How can a small protein cover a partly nonpolar surface, satisfy the backbone of an exposed strand, and accommodate a cluster of positive charges nearby? That is the problem posed by this site on the IS21-like element helper ATPase IstB from Sediminispirochaeta.

The target sequence is: EAFDLSWPKGGLTQKQFNELSNLAFIERRENIILLGPSGLGKTHLMTALGQKACLNGYTAYFISCLDLLERLQRSRDQGRLKNKLTWFGKPHVLLIDEVGYENLNSEQAALFFQLINTRYERGSIILTSNKTFGKWGEIMADDAVATATLDRLLHHSHVVSLKGDSYRMKDRMKIGAVGF

The starting design, a 72-residue minibinder, is: MSREEKMRPRLYLANQPGDPDKLDLDYVLLLPYVDEDGEVQQTIVVFARPEFVMRFLGISEEELRRMVRRLR

The two are predicted to dock like this:
Amino acid sequence: EAFDLSWPKGGLTQKQFNELSNLAFIERRENIILLGPSGLGKTHLMTALGQKACLNGYTAYFISCLDLLERLQRSRDQGRLKNKLTWFGKPHVLLIDEVGYENLNSEQAALFFQLINTRYERGSIILTSNKTFGKWGEIMADDAVATATLDRLLHHSHVVSLKGDSYRMKDRMKIGAVGF
Amino acid sequence: MSREEKMRPRLYLANQPGDPDKLDLDYVLLLPYVDEDGEVQQTIVVFARPEFVMRFLGISEEELRRMVRRLR
Repeated sequence: EAFDLSWPKGGLTQKQFNELSNLAFIERRENIILLGPSGLGKTHLMTALGQKACLNGYTAYFISCLDLLERLQRSRDQGRLKNKLTWFGKPHVLLIDEVGYENLNSEQAALFFQLINTRYERGSIILTSNKTFGKWGEIMADDAVATATLDRLLHHSHVVSLKGDSYRMKDRMKIGAVGF
Repeated sequence: MSREEKMRPRLYLANQPGDPDKLDLDYVLLLPYVDEDGEVQQTIVVFARPEFVMRFLGISEEELRRMVRRLR
């Protein structure tokens, strides 16, 4: 594995990583949300989890948030949005890097919600973000879209904060003793 | 195909437009794994940017350029 115990300070321990690495979240159609300031190893952790999944036979797709939205926008302009959403719905794990590094306009926020909704209870997402959930109203162009998106994303999720704080999200989030 | 050949990852360039000199392409990796019965199987990994594939495979930009040139 490319990931080791020398993670960025304030990040996950090896025990926390091992618990996520059992891949039960894929079988349960649960998401993993990696939060923290830039430079703390979120993308490295995302990559390591994706590697583990692929070495156990799962399919995966790695994409940045902006690239994802650009592809959805192009497909919408061509009248093919449903087909593209289906395509991004197929991998066992969709790995979306850098959510919220730039704010989304209204169209982008709606497209992101549609993708999350397409995968809701059907497939797993691992995403990284440098914004706390309280900031997602700002990211998603308005609070109602942010709330709807977070409701779908977090309902079956494991949230990991790499600044050293761990917390439980909603009553369905269960990963070991460290809270996520 | 021999077991050794089955265990070799295979990288393909996807059908997305891009600039190969900047490695700005989509990548599809056929990645071997060994199942519970000991048989070699393959899975599919897609990367929308070169830095994802470089990080995933643990390779340098120079190594990726050589692989891309070989695939063209």

All structures here are computed rather than measured, so every effect on binding is a prediction. Mutations are always in the binder, and each trial is compared with the current lead, initially the starting design.

What happens on changing Asp26 to Lys, Tyr33 to Gln and Phe56 to His? The variant is much less likely to bind, by the model, and has no reliable pose. Originally, Asp26 forms a salt bridge with target Arg71, Tyr33 rests on target residues 55 to 57, and Phe56 meets target Thr47, Gln51, Cys54 and Phe62. Charge repulsion and poorer nonpolar packing may both contribute.

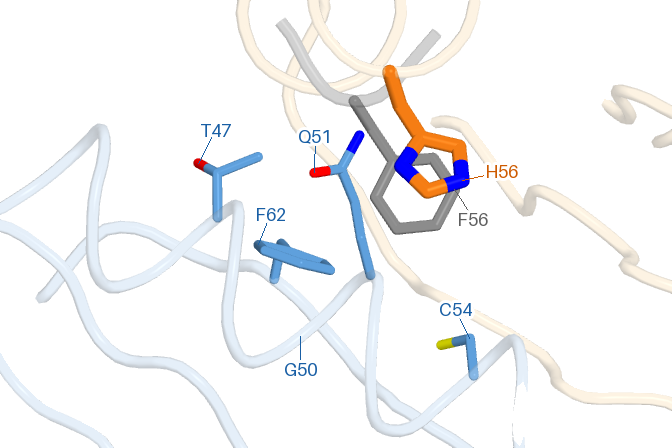
Phe56 (gray) to His (orange), overlaid on the earlier pose, with target Thr47, Gln51, Cys54 and Phe62 in blue. Only one of the repeated predictions is pictured each time, with dashes for its possible hydrogen bonds; the text follows the consensus of the predictions, so the two can differ.

How do Ile44 to Ala, Phe47 to Tyr and Phe56 to Tyr fare? They are predicted to be strongly deleterious. In the current lead, Ile44 pairs its backbone with target Ala60, and both rings touch target Phe62. The variant cannot be placed with confidence, but alanine favors strands less, and the added hydroxyls may be costly to bury.

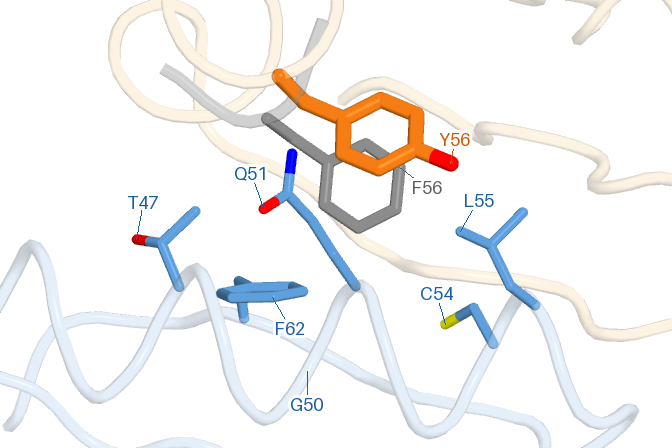
Phe56 to Tyr, overlaid on the earlier pose, near target Gln51, Cys54 and Phe62.

What about Phe52 to Met and Phe56 to Leu? Binding is predicted to be much weaker, with no dependable pose. Both original rings project from the binder's second helix onto target Phe62. The replacements remain nonpolar, suggesting that shape matters as well as hydrophobicity.

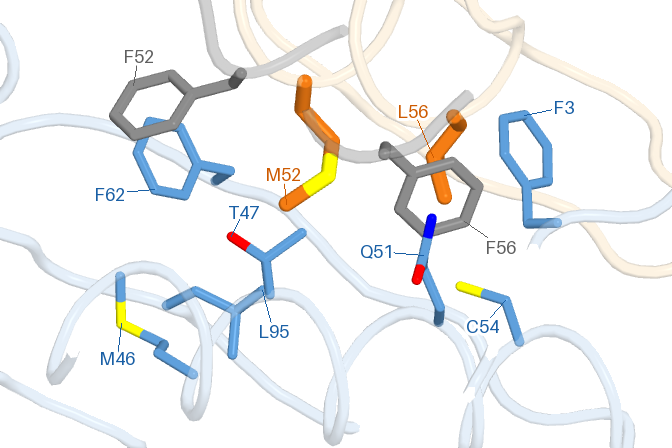
Phe56 to Leu and Phe52 to Met, with target Met46, Thr47, Cys54 and Phe62.

What follows from Leu31 to Phe, Phe47 to Asn and Phe52 to Glu? The model makes binding far less likely and leaves the new contacts uncertain. Leu31 originally lies against target Cys54 and Leu55, where a ring might crowd. The other mutations remove aromatic cover from target Phe62, and Glu52 could repel target Asp97.

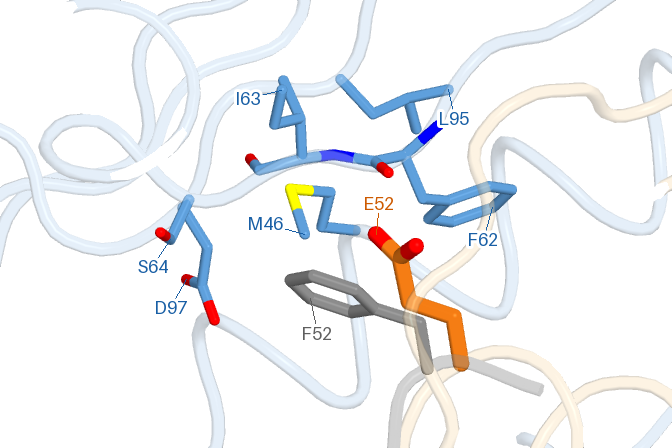
Phe52 to Glu, overlaid on the earlier pose, near target Met46, Phe62 and Asp97.

How does the binder respond to Phe47 to Asp, Phe52 to Tyr and Phe56 to Trp? It is predicted to bind much more weakly, and no convincing complex emerges. All three rings around target Phe62 change together, so a buried charge and extra bulk are both plausible causes.

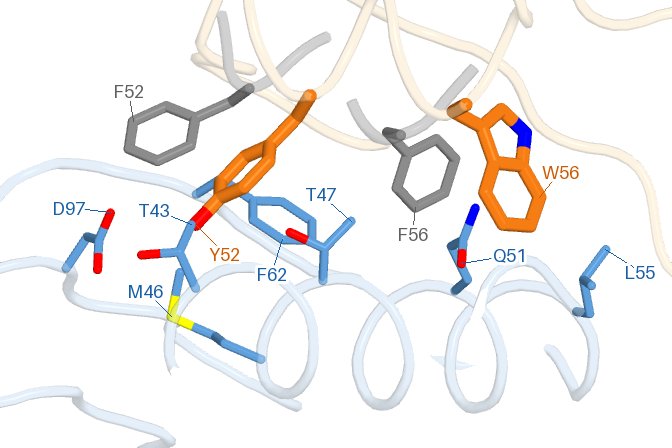
Phe56 to Trp and Phe52 to Tyr, overlaid on the earlier pose, near target Thr47, Phe62 and Asp97.

What is the effect of Arg49 to Ser and Met67 to Arg? The pair is predicted to be strongly deleterious, leaving the pose unresolved. Serine cannot keep Arg49's salt bridge with target Asp67, while Met67, in the binder's third helix, has no stable contact to lose. The lost bridge may matter here, but the effects are not separated.

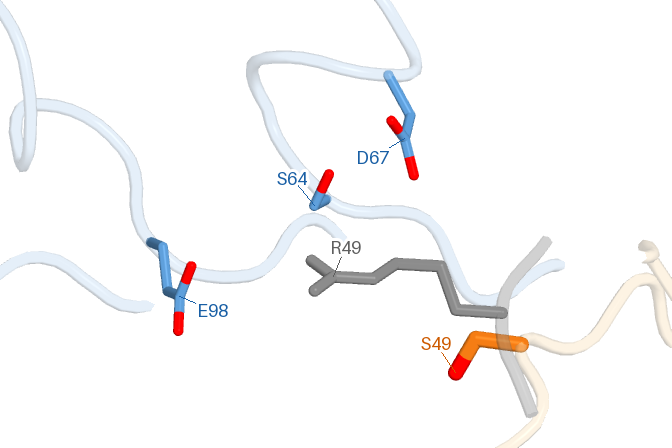
Arg49 to Ser, overlaid on the earlier pose, near target Ser64, Asp67 and Glu98.

What comes of Tyr33 to Phe, Ala48 to Gln and Phe52 to Gly? Binding becomes much less likely, by the model, with no trustworthy pose. Ala48 originally sits against target Ile63, where glutamine may fit poorly. Glycine removes the ring touching target Phe62 and could also loosen the binder's helix.

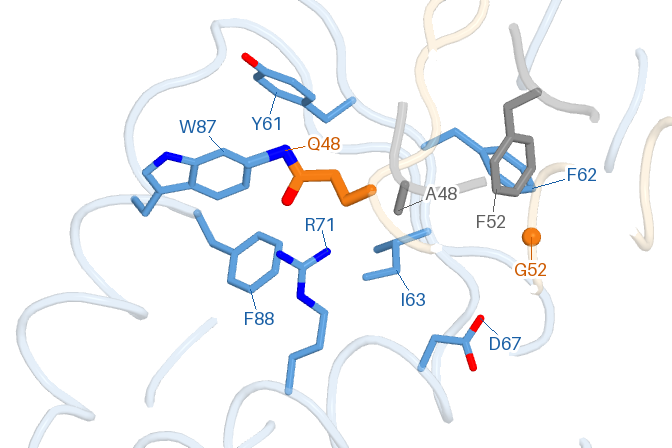
Ala48 to Gln and Phe52 to Gly, with target Tyr61, Phe62, Ile63 and Asp67.

How do Lys22 to Gly and Met67 to Arg fare? This variant is predicted to bind much more tightly and becomes the current lead, carrying both mutations forward. Neither position holds a steady target contact before or after, so direct contacts do not explain the gain. Elsewhere, binder Gln16 gains hydrogen bonds to target Tyr61 and Lys84 and leans on target Trp87. Glycine may let that loop settle differently, although neither mutation is tested alone.

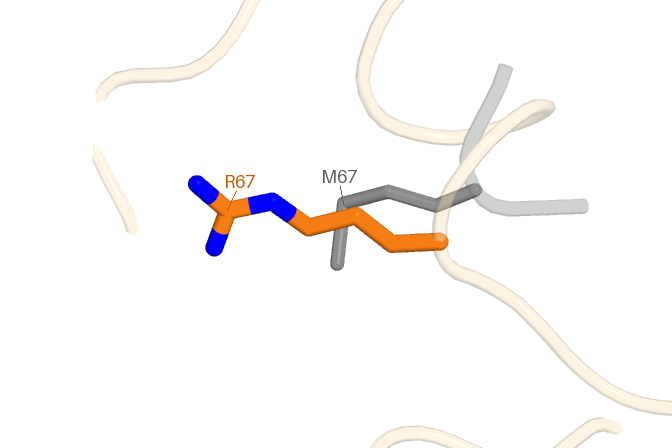
Met67 to Arg, with no target residue near enough to draw.

What happens with Leu23 to Glu, Ile44 to Gly and Phe56 to Tyr? Predicted binding is much weaker. Glu23 trades packing against target Arg74 for a salt bridge, but Gly44 loses the backbone pairing with target Ala60, and Tyr56 no longer touches target Cys54. Binder Gln16 also loses its hydrogen bonds as the loop's contacts change. A plausible reading is that new salt bridges cannot make up for a loosened strand and altered ring packing.

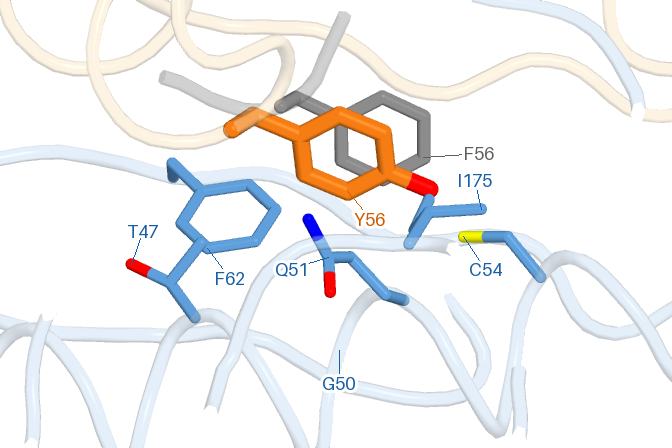
Phe56 to Tyr, with target Thr47, Gln51, Cys54 and Phe62.

What about Gln16 to Asp, Tyr33 to Phe and Phe52 to Met? The set is predicted to be roughly neutral and is not kept. Asp16 replaces glutamine's contacts with salt bridges to target Arg71 and Lys84, while other loop contacts disappear. Phe33 keeps tyrosine's partners, and Met52 still touches target Phe62 and Ile63. This tolerance hints that Leu56 was the larger problem in the earlier trial containing Met52, although the background differs.

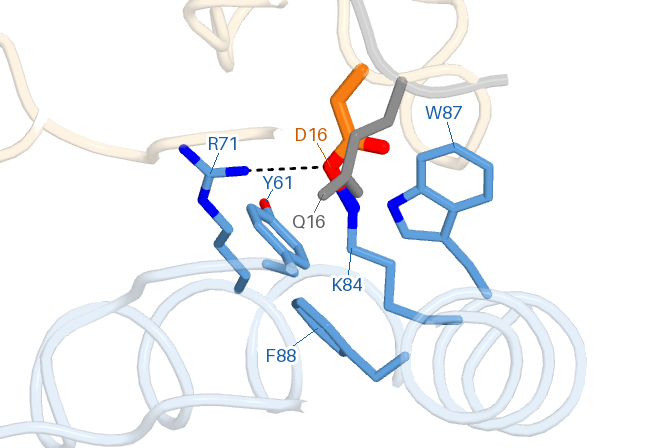
Gln16 to Asp, with target Tyr61, Arg71, Lys84 and Trp87.

What do Thr43 to Leu and Phe56 to Trp do? They make binding far less likely, by the model. Leu43 loses threonine's hydrogen bond to the backbone of target Tyr58 and only grazes the surface. Trp56 reaches target Gly50 but gives up target Thr47 and the backbone hydrogen bond to target Gln51. The binder shifts, perhaps to accommodate the larger ring, and its Asp24 loses a salt bridge to target Arg71.

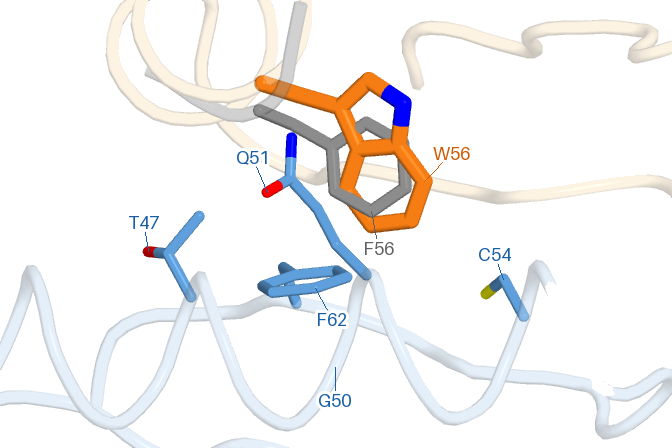
Phe56 to Trp, with target Thr47, Gly50, Gln51, Cys54 and Phe62.

How does the loop take Pro17 to Phe and Gly18 to Asp? The pair is predicted to be strongly deleterious, with no reliable placement. In the current lead, Pro17 rests on target Trp87 and the Gly18 backbone hydrogen bonds to target Arg80. Proline and glycine have unusual backbone preferences, which this loop may need.

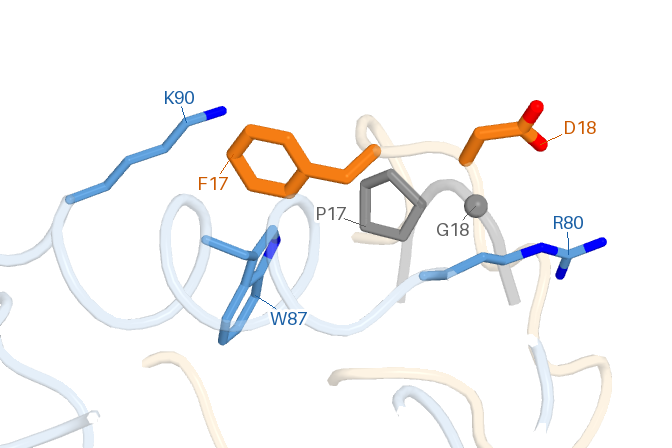
Gly18 to Asp and Pro17 to Phe, with target Arg80, Trp87 and Lys90.

What results from Gln16 to Phe, Asp24 to Gln and Val45 to Leu? The variant is predicted to bind much more weakly. Phe16 still touches target Trp87 but lacks glutamine's hydrogen bonds. Asp24's salt bridges to target Arg71, Arg74 and Lys84 give way to a hydrogen bond with Arg74, though packing on Arg71 remains. Leu45 retains target Cys54 but loses target Ala60 and Phe62. Both charge pairing and strand packing appear to suffer.

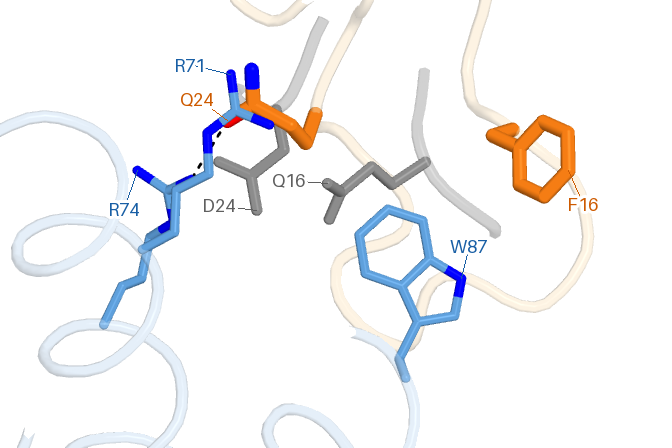
Gln16 to Phe and Asp24 to Gln, with the old binder overlaid on the new pose, near target Arg71, Arg74 and Trp87.

What is the effect of Gln16 to Pro and Pro50 to Lys? By the model, binding is much less likely and the pose is uncertain. Proline cannot make Gln16's hydrogen bonds to target Tyr61 and Lys84. Pro50 has no persistent target contact, but may help shape the start of the binder's second helix.

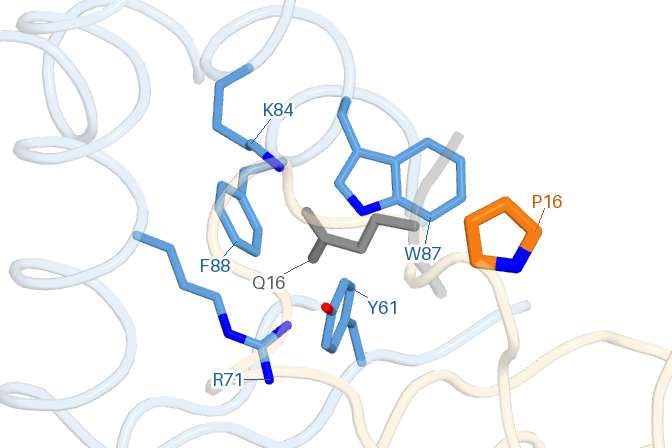
Gln16 to Pro, overlaid on the earlier pose, near target Tyr61, Lys84 and Trp87.

What happens with Gln16 to Pro, Ala48 to Asp and Arg49 to Ser? The combination is predicted to be beneficial and becomes the current lead. Pro16 loses glutamine's hydrogen bonds but stays against target Trp87. Asp48 keeps the backbone pairing with target Phe62 and adds a hydrogen bond to the backbone of target Ser64, despite lying near the like charge of target Asp67. Ser49 gives up the salt bridge to that aspartate.

Elsewhere, binder Asp19 gains a salt bridge to target Lys84 and binder Arg8 meets target Phe180, while some loop contacts are lost. Pro16 and Ser49 each appeared earlier in variants predicted to bind far more weakly, so a combination's outcome cannot be assigned to each of its members.

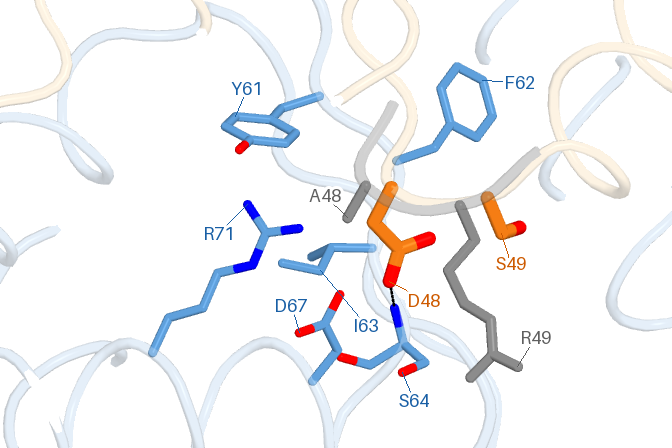
Ala48 to Asp and Arg49 to Ser, with target Phe62, Ile63, Ser64 and Asp67.

The best design overall carries Gln16 to Pro, Lys22 to Gly, Ala48 to Asp, Arg49 to Ser and Met67 to Arg. It is much more likely to bind than the start, by the model, and its interface is confidently predicted.

Its sequence is: MSREEKMRPRLYLANPPGDPDGLDLDYVLLLPYVDEDGEVQQTIVVFDSPEFVMRFLGISEEELRRRVRRLR

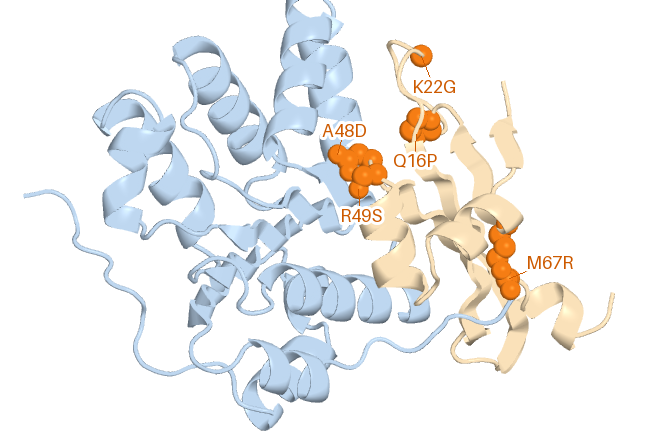
The final complex, with the target pale blue, the binder pale orange and side chains that differ from the start as orange spheres.

What does this target want from a binder? The predictions favor a strand whose backbone, at binder positions 44, 46 and 48, pairs with target Ala60 and Phe62. Along it they favor beta-branched side chains, with Thr43 supplying a hydrogen bond and Val45 close packing, while Leu31 and an aromatic residue at 33 pack alongside. Binder Phe47, Phe52 and Phe56 cover target Phe62. Methionine appears tolerable at 52, whereas every variant replacing Phe56 is predicted to bind far more weakly, though always alongside other mutations.

The predictions also favor binder aspartates at 19, 21, 24 and 26 facing target Arg71, Arg74 and Lys84, and a loop rich in proline and glycine beside target Trp87. In the final model, binder Arg8, Pro9, Leu57 and Arg67 also meet target Phe180. The changes to avoid appear to be glycine in the pairing strand, polar or bulkier replacements in the aromatic cluster, and neutralizing or reversing the charges that face the target's basic patch.